Designing a minibinder against a bacterial CRISPR type III-associated protein domain-containing protein

Target sequence: MPAYKLQFDLRSAATFGRGDGVAGLVDEEVEHDADGLPFLRGRTLKGLLAEECANILYALGVQQRADQWRQTAYRLFGCPGSTIADTGMLRVSDARLPDALRTAIKMAVRNGELSADEVLESLTAIRRQTSMNEYGAPERGSLRSLRVVLPGTMFEATLEFAAEPDAQTLALLVACILAWRRAGTGRNRGRGRLQARLIDSDGVDITERYFRVFAGEVGQ

Starting binder sequence: MDELERLVEEFGDDFKDVAEALEELARRLKRKGKNSEEYYTAKTAVQILKNKMGFDNKKSVKRFVILLLRALGSGERERFLRLLKEAKKRR

Here is the predicted structure of the unmutated complex.
């Protein structure tokens, strides 16, 4: 089966949070691997696409074509309400920096040329923020430090399908990808803005092609 | 340490010329079309350099640039070296 890629670049700083449960002195840290490389978990990424899918289905309403798209969505992401497993056809890897750059960095860490901390620090910055109360003033005692992945950083994830996707499946997936605009914490504060695209096995951006398929079907 | 590493180290902490050379390389790679991984790699490196130009850990940023250039194919490395030498001559 040919492998597809989901590629995105950050348009604003993003915190792909680790979800730490540490006591009230914990700053927000980004998910990073043992070599200091930030990443977005594939499970989270798939969930974000599924959220966009649900929004698209809601906008389509209850018309007969909406039923076709709903069935396609169930095949792609799995049926709602399953508590045992999500068995949809789409598998999403973790989103990581481009492979050539990752390989070079991992070699440098293994060789002692860089430490994992130096890698993380080079790809990120630390920001400070306070919560605002209902009157728009800073809330006392709410100052936090959080790590952000720098704007302009490129990530890619491998998309795998249990069966060969047809044009309608790719069209729906592309609609979700184009609707997906943010990741990470603090999305309501403008953090985590991104632009995403679907890349085929030949490295060709097929996003526009399959969006036209989606738009043509919906416009009927 | 090869010629590329030596030349990049000669710029010391002045990342402006390095960023300029990477931007020009990225523009050339974009003209090849088809969303090449080399284009996105160069674009990411330029963004890292721009975001780090005021940081105290400039040595790590220089090391990142060197590692990135090792990840490029030899032809793109040679183009980058030429662009960097041109930028140095202007100074």
């Amino acid at each position: 089966m040919p492998a597809y890629k989901l590629q995105f670049d950050l348009r604003s700083a993003a915190t792909f949070g680790r979800g730490d449960g540490v006591a009230g002195l914990v700053d927000e840290e980004v998910e990073h691997d043992a070599d200091g490389l930030p990443f977005l978990r594939g499970r989270t990424l798939k969930g974000l696409l599924a959220e966009e899918c649900a929004n698209i289905l809601y906008a389509l309403g209850v018309q007969q074509r909406a039923d076709q798209w709903r069935q396609t969505a169930y095949r792609l992401f799995g049926c709602p309400g399953s508590t045992i497993a999500d068995t949809g056809m789409l598998r999403v890897s973790d989103a990581r920096l481009p492979d050539a750059l990752r390989t070079a960095i991992k070699m440098a860490v293994r060789n002692g040329e860089l430490s994992a901390d130096e890698v993380l620090e080079s790809l990120t910055a630390i920001r400070r923020q306070t919560s605002m109360n209902e009157y728009g003033a800073p809330e006392r005692g709410s100052l936090r430090s959080l790590r952000v992945v720098l704007p302009g950083t490129m990530f890619e994830a491998t998309l795998e399908f249990a069966a060969e996707p047809d044009a309608q499946t790719l069209a729906l997936l592309v609609a979700c990808i184009l609707a997906w605009r943010r990741a990470g914490t603090g999305r309501n504060r403008g953090r985590g803005r991104l632009q995403a695209r679907l890349i085929d096995s030949d490295g060709v951006d097929i996003t526009e092609r399959y969006f036209r398929v989606f738009a043509g079907e919906v416009g009927q | 340490m090869d010629e590329l590493e030596r030349l990049v180290e000669e710029f010391g902490d002045d990342f402006k010329d390095v960023a300029e050379a990477l931007e020009e390389l990225a523009r050339r790679l974009k003209r090849k079309g088809k969303n090449s991984e080399e284009y996105y790699t160069a674009k990411t490196a330029v963004q890292i350099l721009k975001n780090k130009m005021g940081f105290d850990n400039k040595k790590s940023v220089k090391r990142f640039v060197i590692l990135l250039l090792r990840a490029l194919g030899s032809g793109e490395r040679e183009r980058f070296l030429r662009l960097l030498k041109e930028a140095k001559k202007r100074r």

All structures and binding effects described here are computed, and none is measured.

What happens when the starting binder takes F64K and L67Q? The pair is disfavored by the calculation. Both positions lie on the binder's fourth helix, where F64 rests against the target's I105, S122 and L123, and L67 against its A108 and L114. The variant cannot be placed reliably on the target. Charged and polar side chains probably suit this largely hydrophobic surface poorly. The starting design remains the running best.

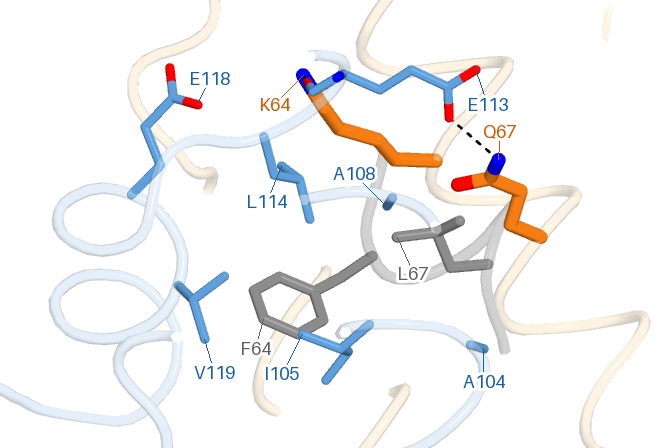
Binder mutations L67Q and F64K near the target's I105, A108 and L114, with old side chains gray, new ones orange and target residues blue. Dashes in these pictures mark polar contacts in a single prediction; the text counts only contacts that most of the models share.

How do E37R, N57D and R63M fare together? The calculation disfavors them, so they are dropped. The binder's E37, on its third helix, sits near the like-charged target residue E156. Its loop residue N57 grazes the target's E118 and E121, and R63 leans on the target's L114. No dependable binding geometry emerges afterward. Arginine at 37 might relieve repulsion, but the other mutations add a negative charge and remove a positive one near an acidic stretch of the target.

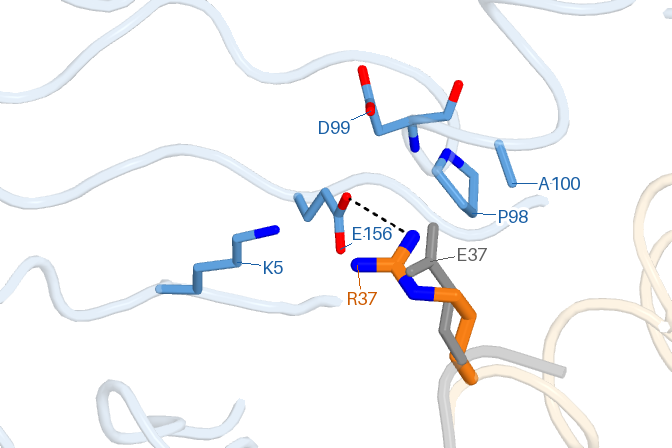
Binder mutation E37R with the target's P98, D99 and E156.

What do the loop mutations N35S and M53D do? The calculation is about indifferent, and the running best stays. The binder's N35 brushes the target's I199, G203 and D205, while serine brushes Q7 and G203. Binder position 53 goes from no lasting contact to a faint one with the target's A125. Both sites seem too peripheral to matter much.

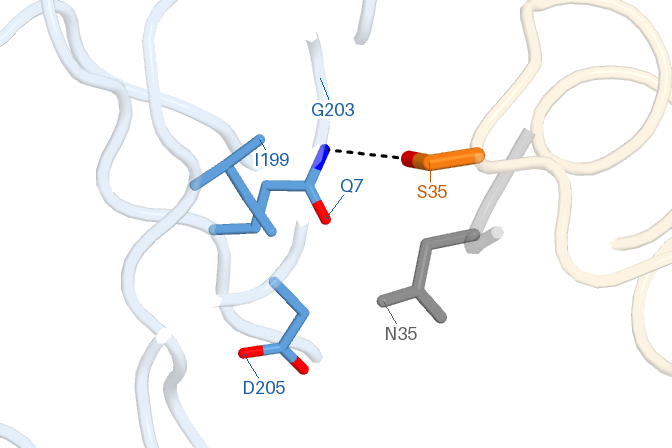
Binder mutation N35S with the target's Q7, I199, G203 and D205.

What about N51M and K52D, on the third helix? This step is disfavored by the calculation and is not kept. The binder's N51 lies against the target's L150 and hydrogen bonds to the backbone of P151. Its neighbor K52 lies along the target's S122 and bonds to the backbone of E121 and T124. The variant's position on the target is uncertain. Neither new side chain can donate a hydrogen bond to a backbone carbonyl, which may explain the loss.

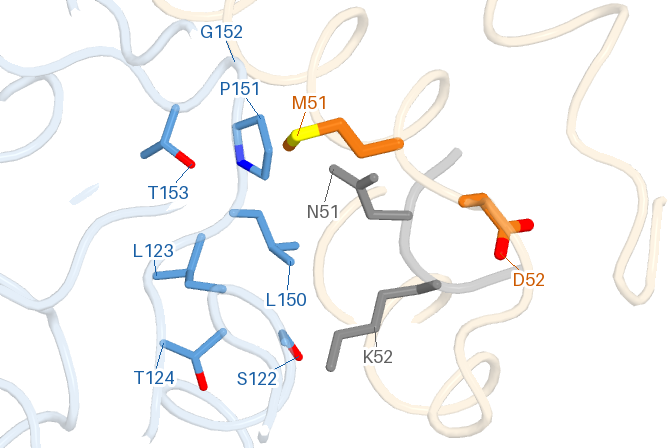
Binder mutations N51M and K52D with the target's S122, T124, L150 and P151.

How does the design respond to N35V and E37Q? They are neither favored nor disfavored, and neither is carried forward. The binder's V35 only skims the target's G203. Q37 sheds the negative charge near the target's E156 and settles against P98, while the binder's Y40 gains a hydrogen bond to the target's R197. The repulsion at 37 apparently costs little.

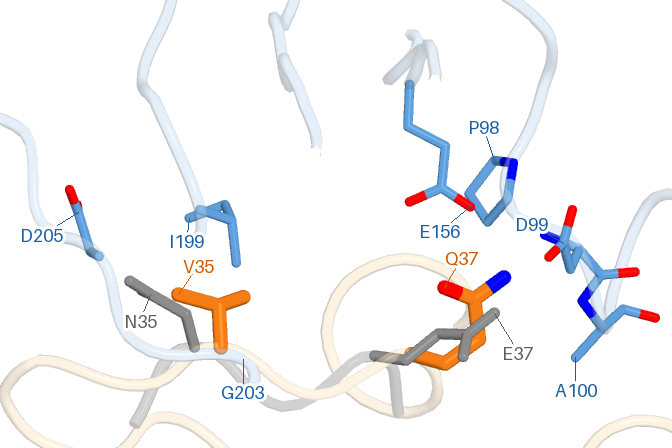
Binder mutations E37Q and N35V with the target's P98, E156 and G203.

What comes of N51S and K52A? The calculation disfavors the pair, leaving the running best unchanged. The binder's N51 and K52 reach the target's backbone at P151, E121 and T124, and with the shorter side chains no trustworthy complex is predicted. Serine may be too short to stand in for asparagine, and alanine has no polar tip. Since both change at once, their shares cannot be separated.

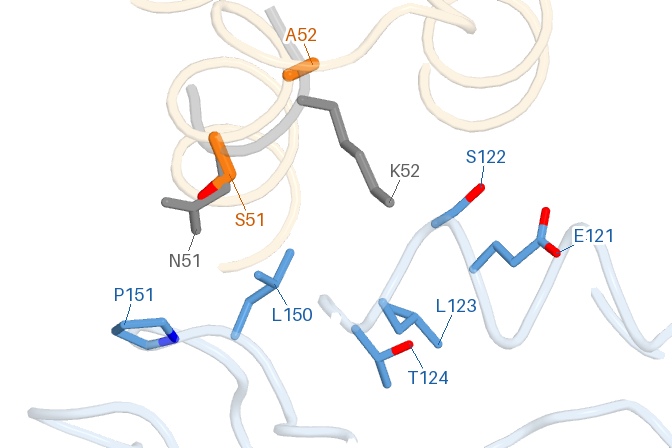
Binder mutations K52A and N51S with the target's E121, T124 and P151.

Where do K59A and L67I, on the fourth helix, take the design? They are strongly favored by the calculation, and this variant becomes the running best. Binder position 59 has no persistent target contact before or after. I67 keeps leucine's contacts with the target's A108 and L114 and adds A104 and I105. Isoleucine branches closer to the backbone and plausibly fits this hydrophobic patch more snugly, though K59A may contribute indirectly.

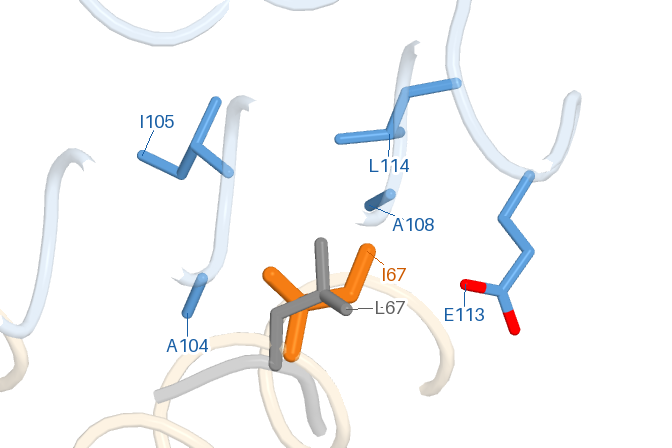
Binder mutation L67I with the target's A104, I105, A108 and L114.

What is the effect of Y40S, I67F and L68I? The calculation strongly disfavors the set, and it is discarded. In the running best, the binder's Y40 covers the target's Q7 and M154 and hydrogen bonds to R197, I67 fills its patch, and L68 meets the target's L101. The variant finds no reliable placement. Serine gives up a broad aromatic surface and phenylalanine may be too bulky at 67, but no single cause is isolated.

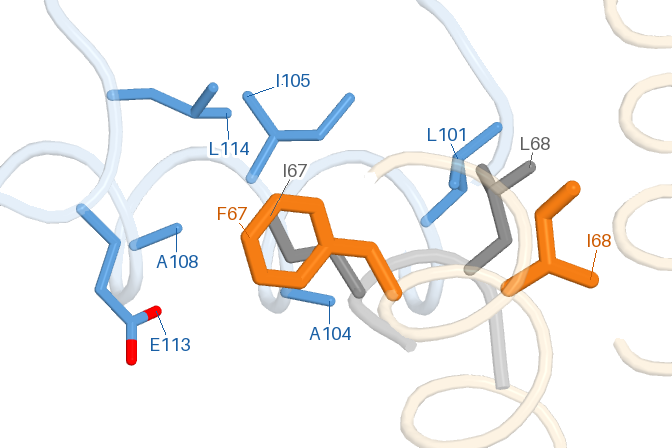
Binder mutations I67F and L68I with the target's L101, I105, A108 and L114.

How do Y40W, T44I and L72F compare with the running best? They are favored by the calculation, and all three are carried forward. On the binder's third helix, W40 stays on the target's M154 and now contacts D9, giving up tyrosine's bond to R197. T44 meets the target's L101, whereas I44 also reaches P98 and M154. Binder position 72, in a loop, stays clear of the target. Elsewhere, the binder's N35 backbone, Q47 and N51 gain hydrogen bonds to the target's Q7, T153 and E121 backbone, respectively, while I67 slips off the target's I105. Fuller nonpolar coverage around M154 is a likely source of the gain.

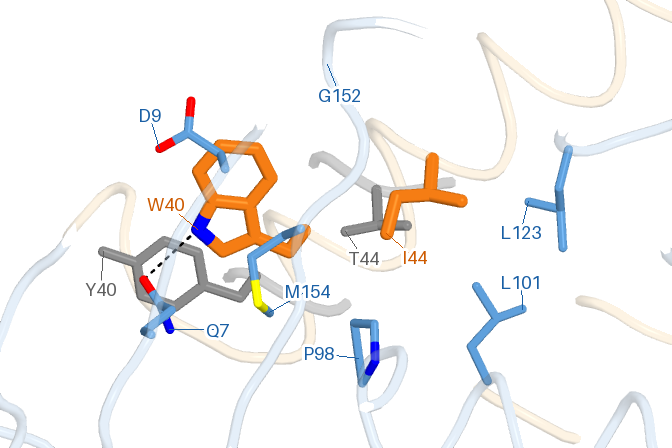
Binder mutations Y40W and T44I with the target's D9, P98, L101 and M154.

What follows from E38S, I48V and L68G? The calculation favors them, making this the new running best. Binder position 38 makes no sustained contact either way, and position 68 only grazes the target's L101, as leucine or glycine. V48 rests on the target's S122, where isoleucine rested on L123. The binder's K52 recovers its bonds to the backbone of the target's E121 and T124, and S60 meets the target's E118. Meanwhile the new bonds from the binder's N35 and Q47 disappear, as does Q47's contact with the target's L150. Smaller side chains may let the helices reseat, but the contacts give no clear explanation.

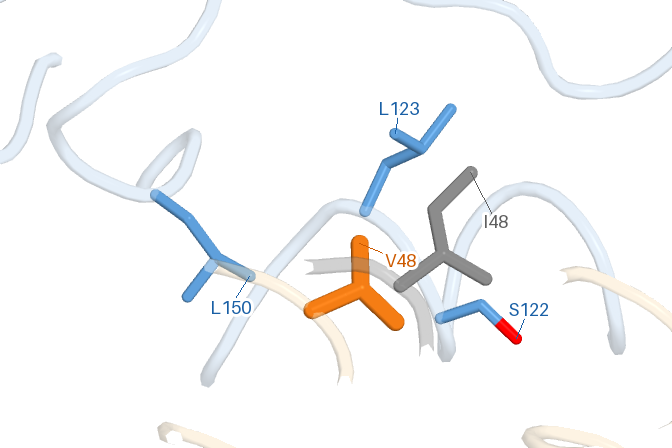
Binder mutation I48V with the target's S122, L123 and L150.

What if the fourth helix takes V61N, R63T and G68W? This step is strongly disfavored by the calculation and is set aside. The binder's R63 now forms a salt bridge with the target's E118 and a hydrogen bond to the backbone of E113, whereas threonine merely touches L114. N61 loses valine's slight contact with the target's S122, and W68 presses on the target's L101. The binder's W40, S60 and F64 also lose links to the target's Q7, E118 and I105, respectively. The missing arginine and the added bulk at 68 could each be responsible.

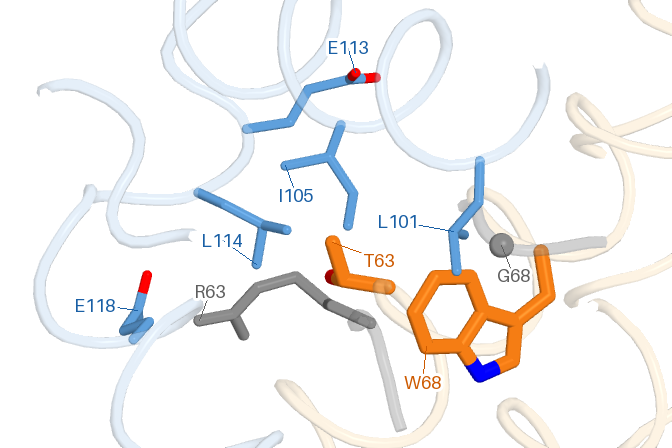
Binder mutations R63T and G68W with the target's L101, E113, L114 and E118.

How are R63E and F64M received? The calculation comes down heavily against them, and the running best stands. The binder's R63 pairs with the target's E118, and F64 nestles among the target's I105, L114, V119, S122 and L123. The variant has no credible predicted placement. Glutamate would bring a like charge toward E118, and flexible methionine may fill the hydrophobic site less well than a flat ring.

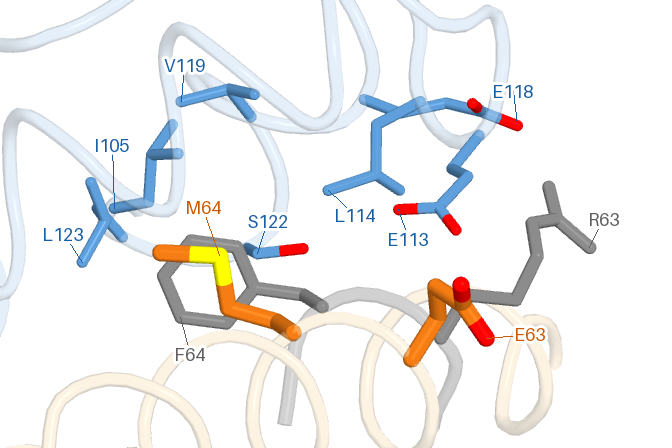
Binder mutations F64M and R63E with the target's I105, E118, V119 and L123.

What do S60T and I67R bring? They are strongly disfavored by the calculation and are not retained. The binder's T60 meets the target's E118 just as serine does. R67 gains a salt bridge with the target's E113 and still touches A108 and L114, but leaves A104 and I105. The binder's F64 also loses the target's L114, and W40 its bond to the target's Q7. A salt bridge seems a poor trade for a close hydrophobic fit here.

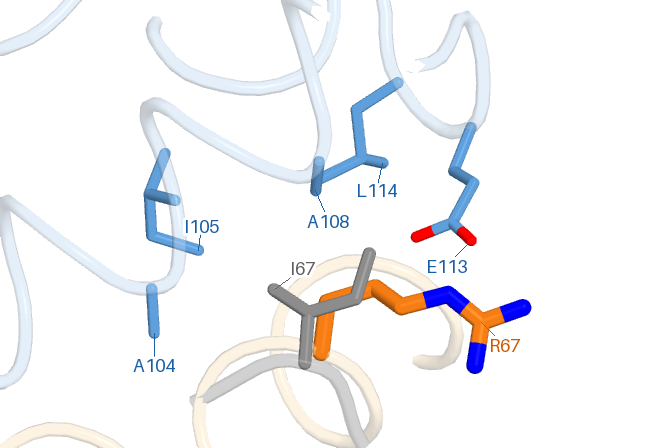
Binder mutation I67R with the target's A104, I105 and E113.

What is the result of W40V and K52L? The calculation disfavors them by a wide margin, so the running best holds. The binder's W40 hydrogen bonds to the target's Q7 and spreads over D9 and M154, while K52 grips the backbone of the target's E121 and T124. The variant cannot be positioned with any assurance. Neither new side chain can hydrogen bond, and valine is much smaller than tryptophan, so the third helix probably loses support at both sites.

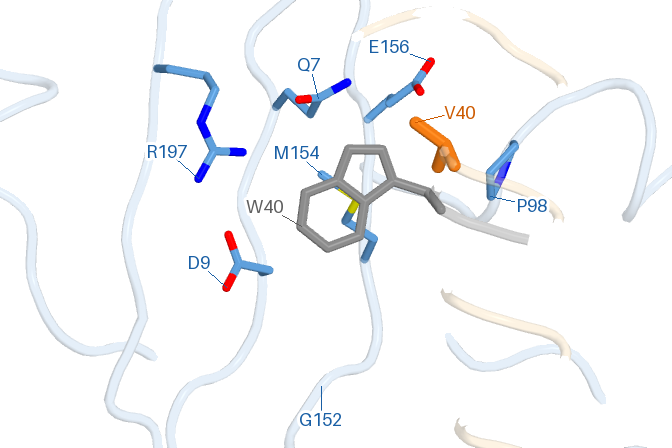
Binder mutation W40V with the target's Q7, D9 and M154.

How do E37K, Q47Y and A71M perform? They are strongly disfavored by the calculation and are dropped. Despite the nearby charges of the target's D99 and E156, the binder's E37 lies against P98 and D99 and hydrogen bonds to the backbone of A100. The binder's Q47 skims the target's L150 to G152, and A71 sits against the target's A100 and L101. No convincing complex is predicted for the variant. Lysine could forfeit that backbone bond, and the larger residues at 47 and 71 may crowd the interface.

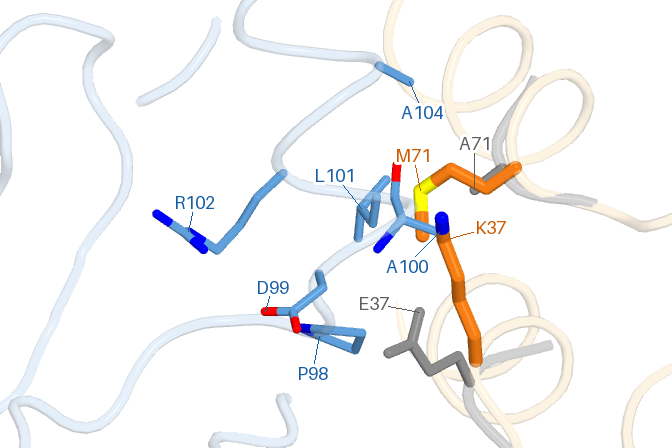
Binder mutations E37K and A71M, laid onto the earlier design's pose, with the target's P98, D99, A100 and L101.

The overall best design carries E38S, Y40W, T44I, I48V, K59A, L67I, L68G and L72F. The calculation strongly favors it over the start, and its interface is predicted with confidence.

Final binder sequence: MDELERLVEEFGDDFKDVAEALEELARRLKRKGKNSESYWTAKIAVQVLKNKMGFDNKASVKRFVIIGLRAFGSGERERFLRLLKEAKKRR

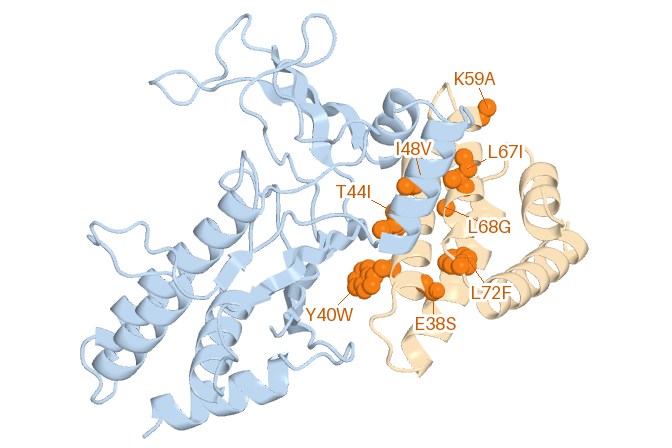
The whole final complex, with the target pale blue, the binder pale orange and side chains that differ from the start as orange spheres.

For this target, the predictions favor a hydrophobic contact surface on the binder's third and fourth helices, edged with polar anchors. On the fourth, they favor phenylalanine at 64 and isoleucine at 67 against the target's I105 and L114, with arginines at 63 and 70 pairing with the target's E118 and E113. On the third, they favor a large aromatic at 40 over the target's M154, isoleucine at 44 by its P98 and L101, asparagine at 51 by its L150, and lysine at 52 reaching its backbone. Small side chains appear to suit binder positions 48, 68 and 71.

The predictions argue against polar or charged residues at 64 and 67, shrinking 40, replacing K52 or R63, and making 37 positive simply because the target is acidic nearby. Every step changes several residues, so these preferences are inferences from combinations of mutations.